# Tuning a Minibinder Against Serine Acetyltransferase

The target is serine acetyltransferase from Gammaproteobacteria: MTILRYIRSDLHRYVGPERIGVRTFIVEYVKNPGFKFSVWLRLCHSRCRPLRALARLQHFRFKRKYFLEIPYQTRIGYGLYLGHAGCIVVSPTASIGNNVNLSHFSTVGAVHTPAAVIGDRVYVGPSACLVGAVTIGSDVKIGAGAVVTHDIPAHSVAAGVPARPIGACANNDYIQWPWPVEAPTPTEER

The starting binder is: MEEEMSKEEAVKLGIEAINKAEDPEPLFIFAFIYAVAFADSPDAKPEDLEKAEEVGDEMFLKYLEYQFRGFSKEDLEEAKKKLSELLRKLLS

Computed backbone of the complex, before any changes:
Amino acid sequence: MTILRYIRSDLHRYVGPERIGVRTFIVEYVKNPGFKFSVWLRLCHSRCRPLRALARLQHFRFKRKYFLEIPYQTRIGYGLYLGHAGCIVVSPTASIGNNVNLSHFSTVGAVHTPAAVIGDRVYVGPSACLVGAVTIGSDVKIGAGAVVTHDIPAHSVAAGVPARPIGACANNDYIQWPWPVEAPTPTEER
Amino acid sequence: MEEEMSKEEAVKLGIEAINKAEDPEPLFIFAFIYAVAFADSPDAKPEDLEKAEEVGDEMFLKYLEYQFRGFSKEDLEEAKKKLSELLRKLLS
Repeated sequence: MTILRYIRSDLHRYVGPERIGVRTFIVEYVKNPGFKFSVWLRLCHSRCRPLRALARLQHFRFKRKYFLEIPYQTRIGYGLYLGHAGCIVVSPTASIGNNVNLSHFSTVGAVHTPAAVIGDRVYVGPSACLVGAVTIGSDVKIGAGAVVTHDIPAHSVAAGVPARPIGACANNDYIQWPWPVEAPTPTEER
Repeated sequence: MEEEMSKEEAVKLGIEAINKAEDPEPLFIFAFIYAVAFADSPDAKPEDLEKAEEVGDEMFLKYLEYQFRGFSKEDLEEAKKKLSELLRKLLS
């Protein structure tokens, strides 16, 4: 059940809530390498051993074909968007929240430390590099080519080398069709 | 969270999705997705996972067969029939 929900949440980011369905799944799967890759990425967690094995084989194949080094071990929330997939590198030690965009040529990496903890509704611009154990707050835009070596507070636009907050992000309009994530309730579920 | 899909619903929805496919590759992806949904259903028992693995082995071998031959539109109706049969087998 959870795997279907992740796949549906990813599709939501490409087509929106009004168009989600079997036909749009087929179209995006065929047309969009980023969505296709995310489907197999999610299936890598199947409890069914032969389906899990196939998913991990396909994940490896598309990792090589599209240069999408995003491990299935990386913690990634709902609504992953890889709209211009290509040459993305993500550490298995990274933590990625809900409704995140990873643009082409972006890197979430580290040496000898855990990689970044990325909040919700974060746009990682083309060729941006997040380096080391940094925390990226929710509703952040990281500009193209930025090199992030320090924490970025929520609701910020960050850019440059080294990246610095350069403005507020009151409306993160780069996050199209965010999957609605349940708000915290008094009855906590784990 | 919003929808708790039962074993029977997973199989029913899988067969419906398979019948809408117009190409072999999306057809297999739907079969795999709903076999996974069956195994992860809230009413799934340990024997259901074992059944899903047996069906998954057959799906895997059939997928490899088409990879060697290539996916073609001539294969579509045969694949729909076989994959629907495999999904129904999960409930037997």

All structures and binding outcomes described here are computed predictions, not measurements.

## Round 1: Y34W

Where Y34W is made, the binder's predicted affinity slips below that of the template, the best design so far, which for now is the starting sequence. Y34, in binder helix 2, rests against target L4. With tryptophan there, the binder has no reliable predicted placement on the target. The larger ring may be hard to accommodate, and Y34 stays.

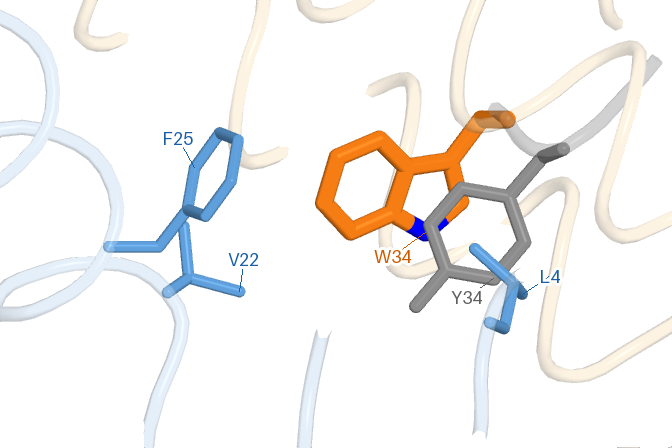
Y34W is shown with target L4, V22 and F25, with the old side chain in gray, the new one in orange and target residues in blue. Here and below, any dashes link polar atoms that lie close in one sampled model; the text counts only contacts that most of the models share.

## Round 2: M1G

The predicted outcome of M1G is a loss of binding. Binder M1, in the N-terminal loop, only grazes target R5 and E182, yet the glycine variant cannot be positioned with confidence. Such light contacts do not explain the loss. The template is unchanged.

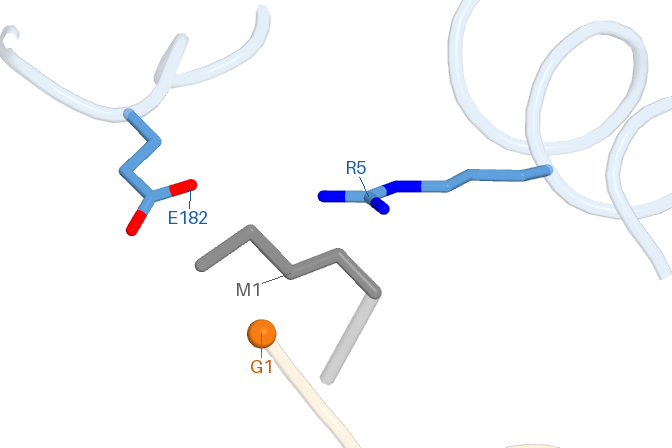
M1G is laid onto the template's pose beside target R5 and E182.

## Round 3: D40S

Against the target, the D40S form is predicted to perform far worse than the template. D40, in binder helix 2, lies at the fringe of target M1, I3 and R47. Serine remains polar but gives up the negative charge, and the modelled complex becomes uncertain. The carboxylate may matter more than its faint contacts suggest, perhaps through attraction to target R47. D40 is retained.

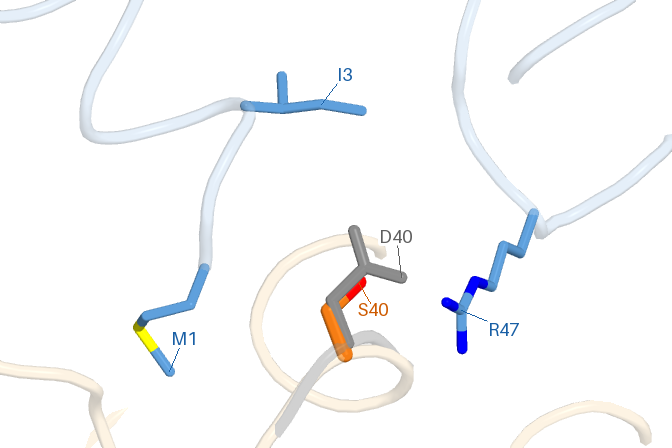
D40S is overlaid on the template's pose with target M1, I3 and R47.

## Round 4: Y63L

For the Y63L variant, we'd expect binding to be weaker than the template's. Y63, in binder helix 3, lies against target L54 and hydrogen bonds to target Q58. Leucine is hydrophobic, but its side chain is shorter and cannot form that bond, which plausibly explains why no dependable pose emerges. The substitution is dropped.

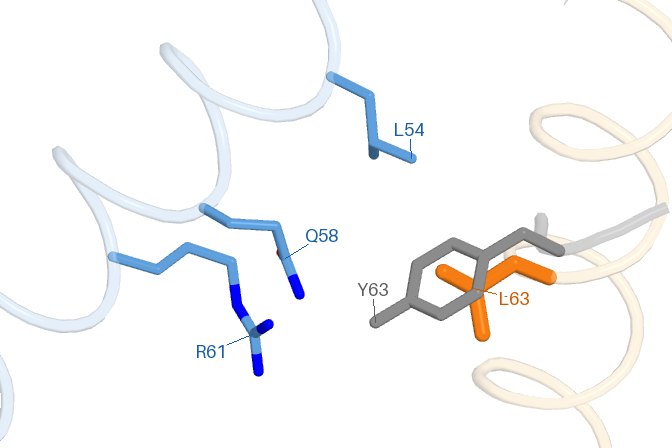
Y63L appears with target L54, Q58 and R61.

## Round 5: E53W

Here is the prediction for E53W: binding is down. E53, in binder helix 3, fits against target C48, R49 and P50, forming a salt bridge with R49 and a hydrogen bond to its backbone. Tryptophan replaces the acid with a bulky neutral ring, and the binding arrangement is left unresolved. Losing the polar pairing is a likely cause, and the template stands.

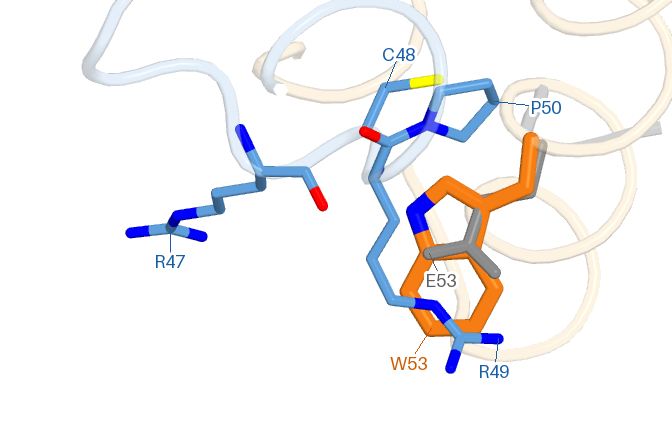
E53W is placed on the template's pose near target R47, C48, R49 and P50.

## Round 6: M1Q

Where M1Q is made, computed affinity falls. Glutamine keeps roughly the length of binder M1, which brushes target R5 and E182, but this variant also lacks a trustworthy pose. Side-chain length alone therefore seems not to account for both results at this position, and the contacts offer no clear reason. M1 stays.

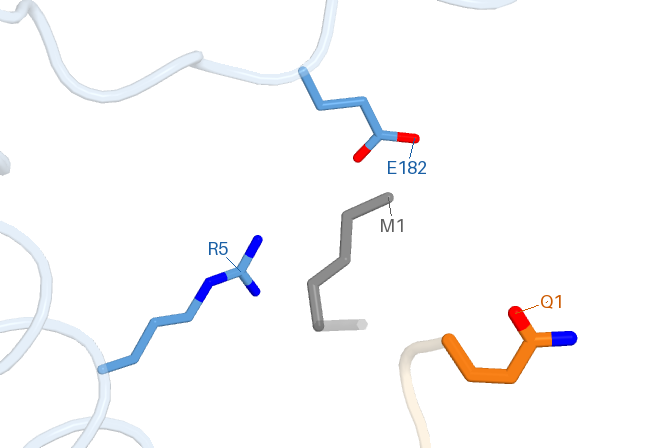
M1Q is superimposed on the template's pose with target R5 and E182.

## Round 7: D40I

The expected outcome of D40I is a large loss of binding. A hydrophobic residue might seem suited to target M1 and I3, which binder D40 skims along with R47, but isoleucine yields no convincing complex. Since both a small polar residue and a branched nonpolar one fare badly, the acidic group is probably what counts. The template keeps D40.

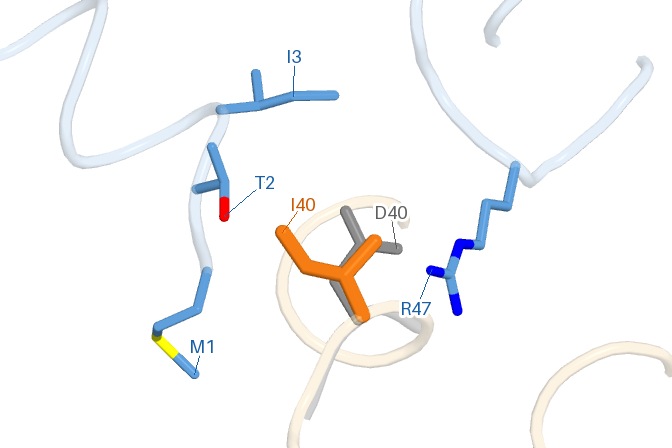
D40I is laid onto the template's pose among target M1, T2, I3 and R47.

## Round 8: V36L

Against the target, the V36L form performs worse than the template in the prediction. V36, in binder helix 2, nestles among target I3, S46 and L51, whereas the leucine variant has no well-defined placement. Both side chains are hydrophobic, so the likely issue is shape: leucine is longer and branches farther from the backbone. Valine remains.

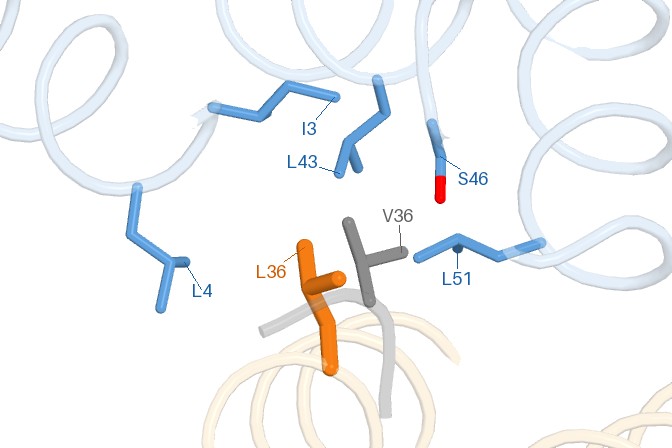
V36L is shown among target I3, L4, L43, S46 and L51.

## Round 9: E53L

For the E53L variant, we'd expect binding to be much weaker than the template's. Leucine can supply neither the salt bridge nor the backbone hydrogen bond that binder E53 makes with target R49, and the predicted pose is unreliable. Together with E53W, this suggests that nonpolar bulk cannot stand in for an acid here. The substitution is discarded.

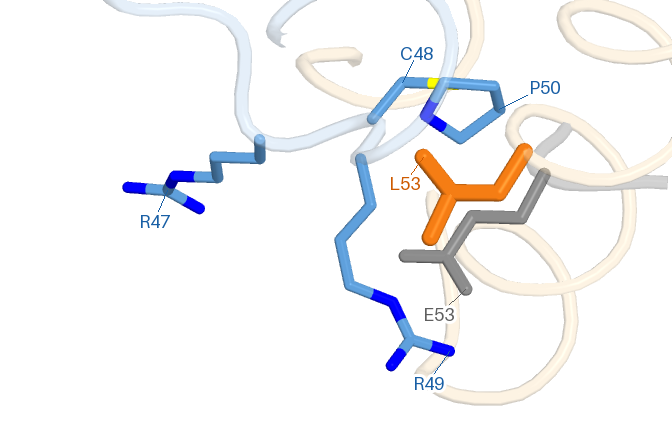
E53L is overlaid on the template's pose beside target R47, C48, R49 and P50.

## Round 10: D57V

Here is the call for D57V: predicted binding is sharply up. D57, in binder helix 3, sits against target P50, and valine keeps the same partner. Nearby, binder L49 gains contact with target C48.

The likely benefit is a better chemical match. A proline ring is nonpolar and offers a carboxylate nothing in return for shedding water, while valine can cover it with hydrocarbon. The D57V design becomes the template.

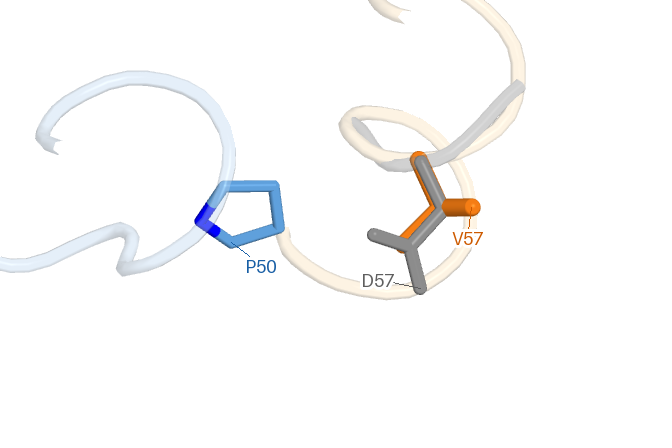
D57V is shown with target P50.

## Round 11: Y63L

Where Y63L is made on the template carrying V57, predicted affinity drops steeply. Here binder Y63 leans on target L54 and Q58 and hydrogen bonds to Q58, while leucine again leaves the binder's position in doubt. A loss in both backgrounds supports a role for tyrosine, although it does not separate the ring's contribution from the hydroxyl's. Y63 is kept.

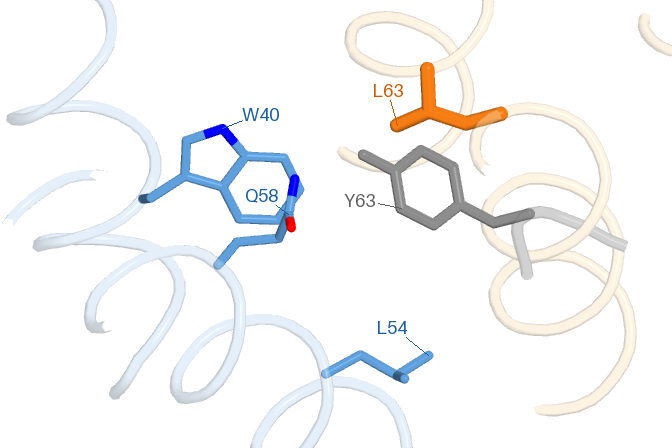
Y63L appears with target W40, L54 and Q58.

## Round 12: E53D

The predicted outcome of E53D is a gain in binding. Aspartate preserves the salt bridge and backbone hydrogen bond to target R49 and still lies against R49 and P50, though no longer against C48.

Elsewhere, binder E2 gains a salt bridge to target R8, binder V36 reaches target L43, and binder M59 meets target L51. Binder A17, L49 and Y63 lose their packing against target V22, C48 and Q58, respectively. Unlike tryptophan and leucine, aspartate keeps the charge, and its shorter reach may let the helices settle more favorably. E53D joins D57V in the template.

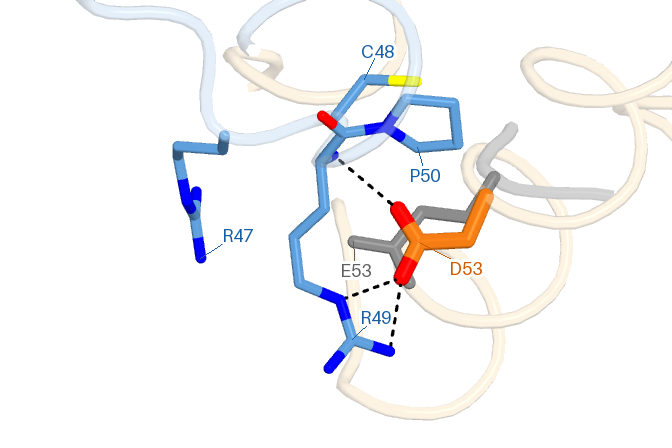
E53D is shown beside target R47, C48, R49 and P50.

## Round 13: F30L

Against the target, the F30L form is predicted to outperform the template. F30, in binder helix 2, covers a hydrophobic patch formed by target V22, F25 and I26, and leucine touches the same residues. Binder A17 regains its contact with target V22, while the salt bridge from binder E2 to target R8 disappears.

The patch apparently does not need an aromatic ring, and the smaller side chain may make room for binder helix 1 to approach. F30L is carried forward.

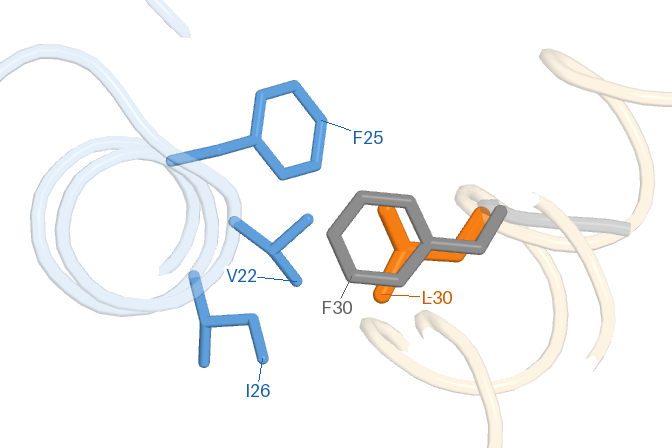
F30L appears with target V22, F25 and I26.

## Round 14: L49Y

For the L49Y variant, we'd expect weaker binding than the template's. L49, in binder helix 3, rests on target R47. Tyrosine does the same without finding a new partner, and binder L30 loses touch with target V22. The bigger ring may shift the binder enough to loosen packing elsewhere. L49 stays.

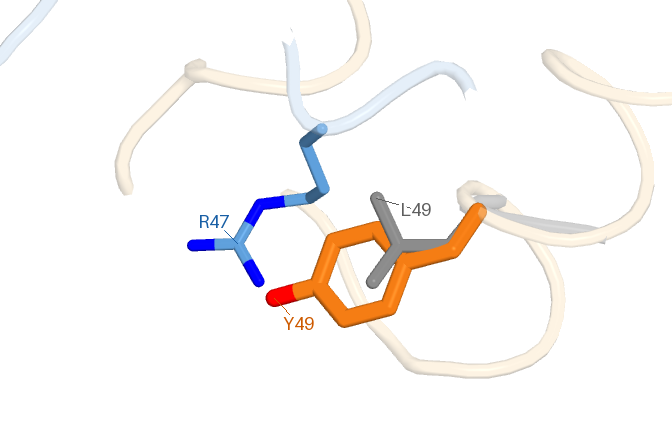
L49Y is shown next to target R47.

## Round 15: V57I

Here is the prediction for V57I: binding is essentially flat. Isoleucine, like valine, covers target P50, and the salt bridge between binder E2 and target R8 returns without evident benefit. Either branched hydrophobic residue seems to suit the proline better than aspartate does, with the extra carbon adding little. The template retains V57.

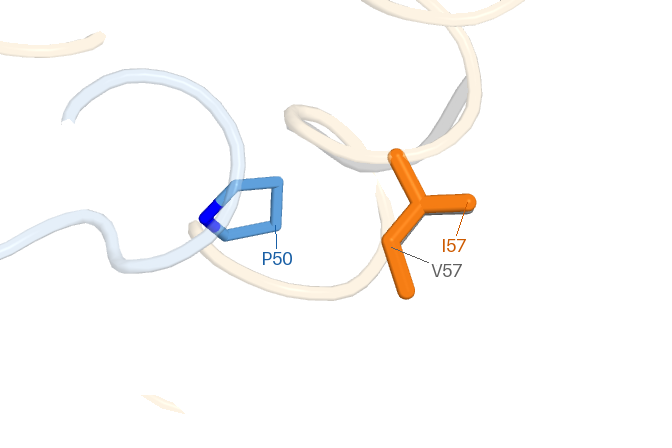
V57I is shown with target P50.

## Round 16: A39E

Where A39E is made, modelled affinity falls sharply. A39, in binder helix 2, makes a backbone hydrogen bond to target R47. Glutamate keeps it, presses against target R47 and C48, and hydrogen bonds to the C48 backbone. Binder D40 also gains a salt bridge to target R47.

However, binder V36 loses contact with target L43 and L51, and binder A37 with target L4. The new polar interactions may draw helix 2 away from hydrophobic packing that is worth more. The substitution is not kept.

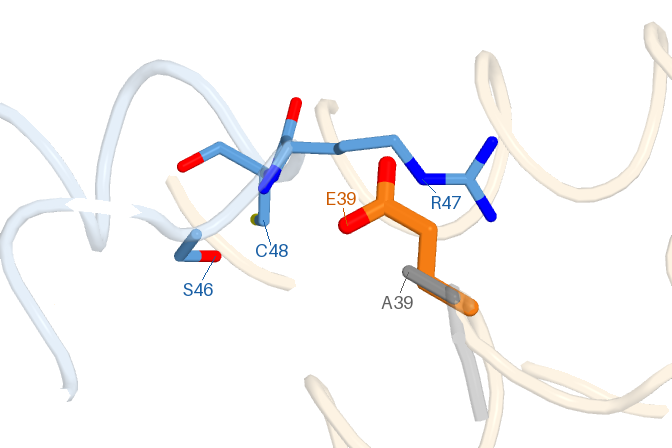
A39E appears with target S46, R47 and C48.

## What this target asks of a binder

The best design combines F30L, E53D and D57V, and is predicted to bind far better than the starting binder.

Its sequence is: MEEEMSKEEAVKLGIEAINKAEDPEPLFILAFIYAVAFADSPDAKPEDLEKADEVGVEMFLKYLEYQFRGFSKEDLEEAKKKLSELLRKLLS

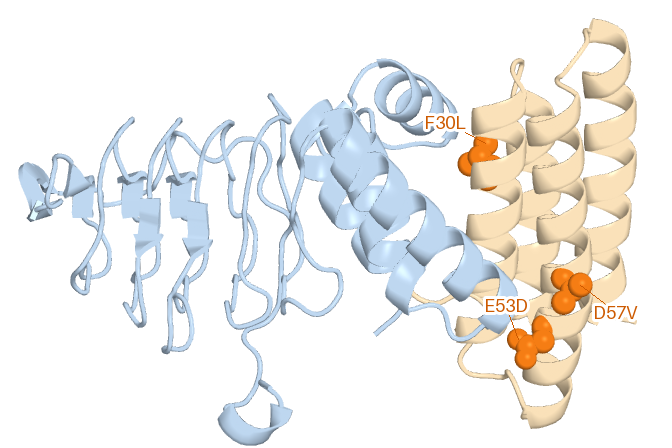
The final complex shows the target in pale blue and the binder in pale orange, with side chains that differ from the start as orange spheres.

The predictions favor a hydrophobic face built mainly from binder helices 2 and 3. In the confidently modelled final complex, binder I29, L30, F32 and I33 cover a surface that includes target V22, F25, I26, W40 and L51, while binder V57, M59 and F60 cover target P50, L51 and L54. Of these binder positions, only 30 and 57 are tested: leucine is preferred to phenylalanine at 30, and valine or isoleucine to aspartate at 57. At binder position 36, compact valine is favored among target I3, L43, S46 and L51.

Around that face, the predictions favor particular polar groups. Binder position 53 calls for an acid facing target R49, preferably aspartate. Position 40 also favors aspartate, which in the final model touches target T2 and hydrogen bonds to the backbone of target I3. Position 63 favors tyrosine, spanning target L54 and Q58. Binder M1, which ends up against target R8, is preferred to glycine or glutamine for reasons that remain unclear.

The predictions disfavor removing those acids, replacing binder Y63 with leucine, and adding bulk at binder positions 34, 36 and 49. They also disfavor glutamate at binder position 39, where added polar contacts come with a loss of hydrophobic packing.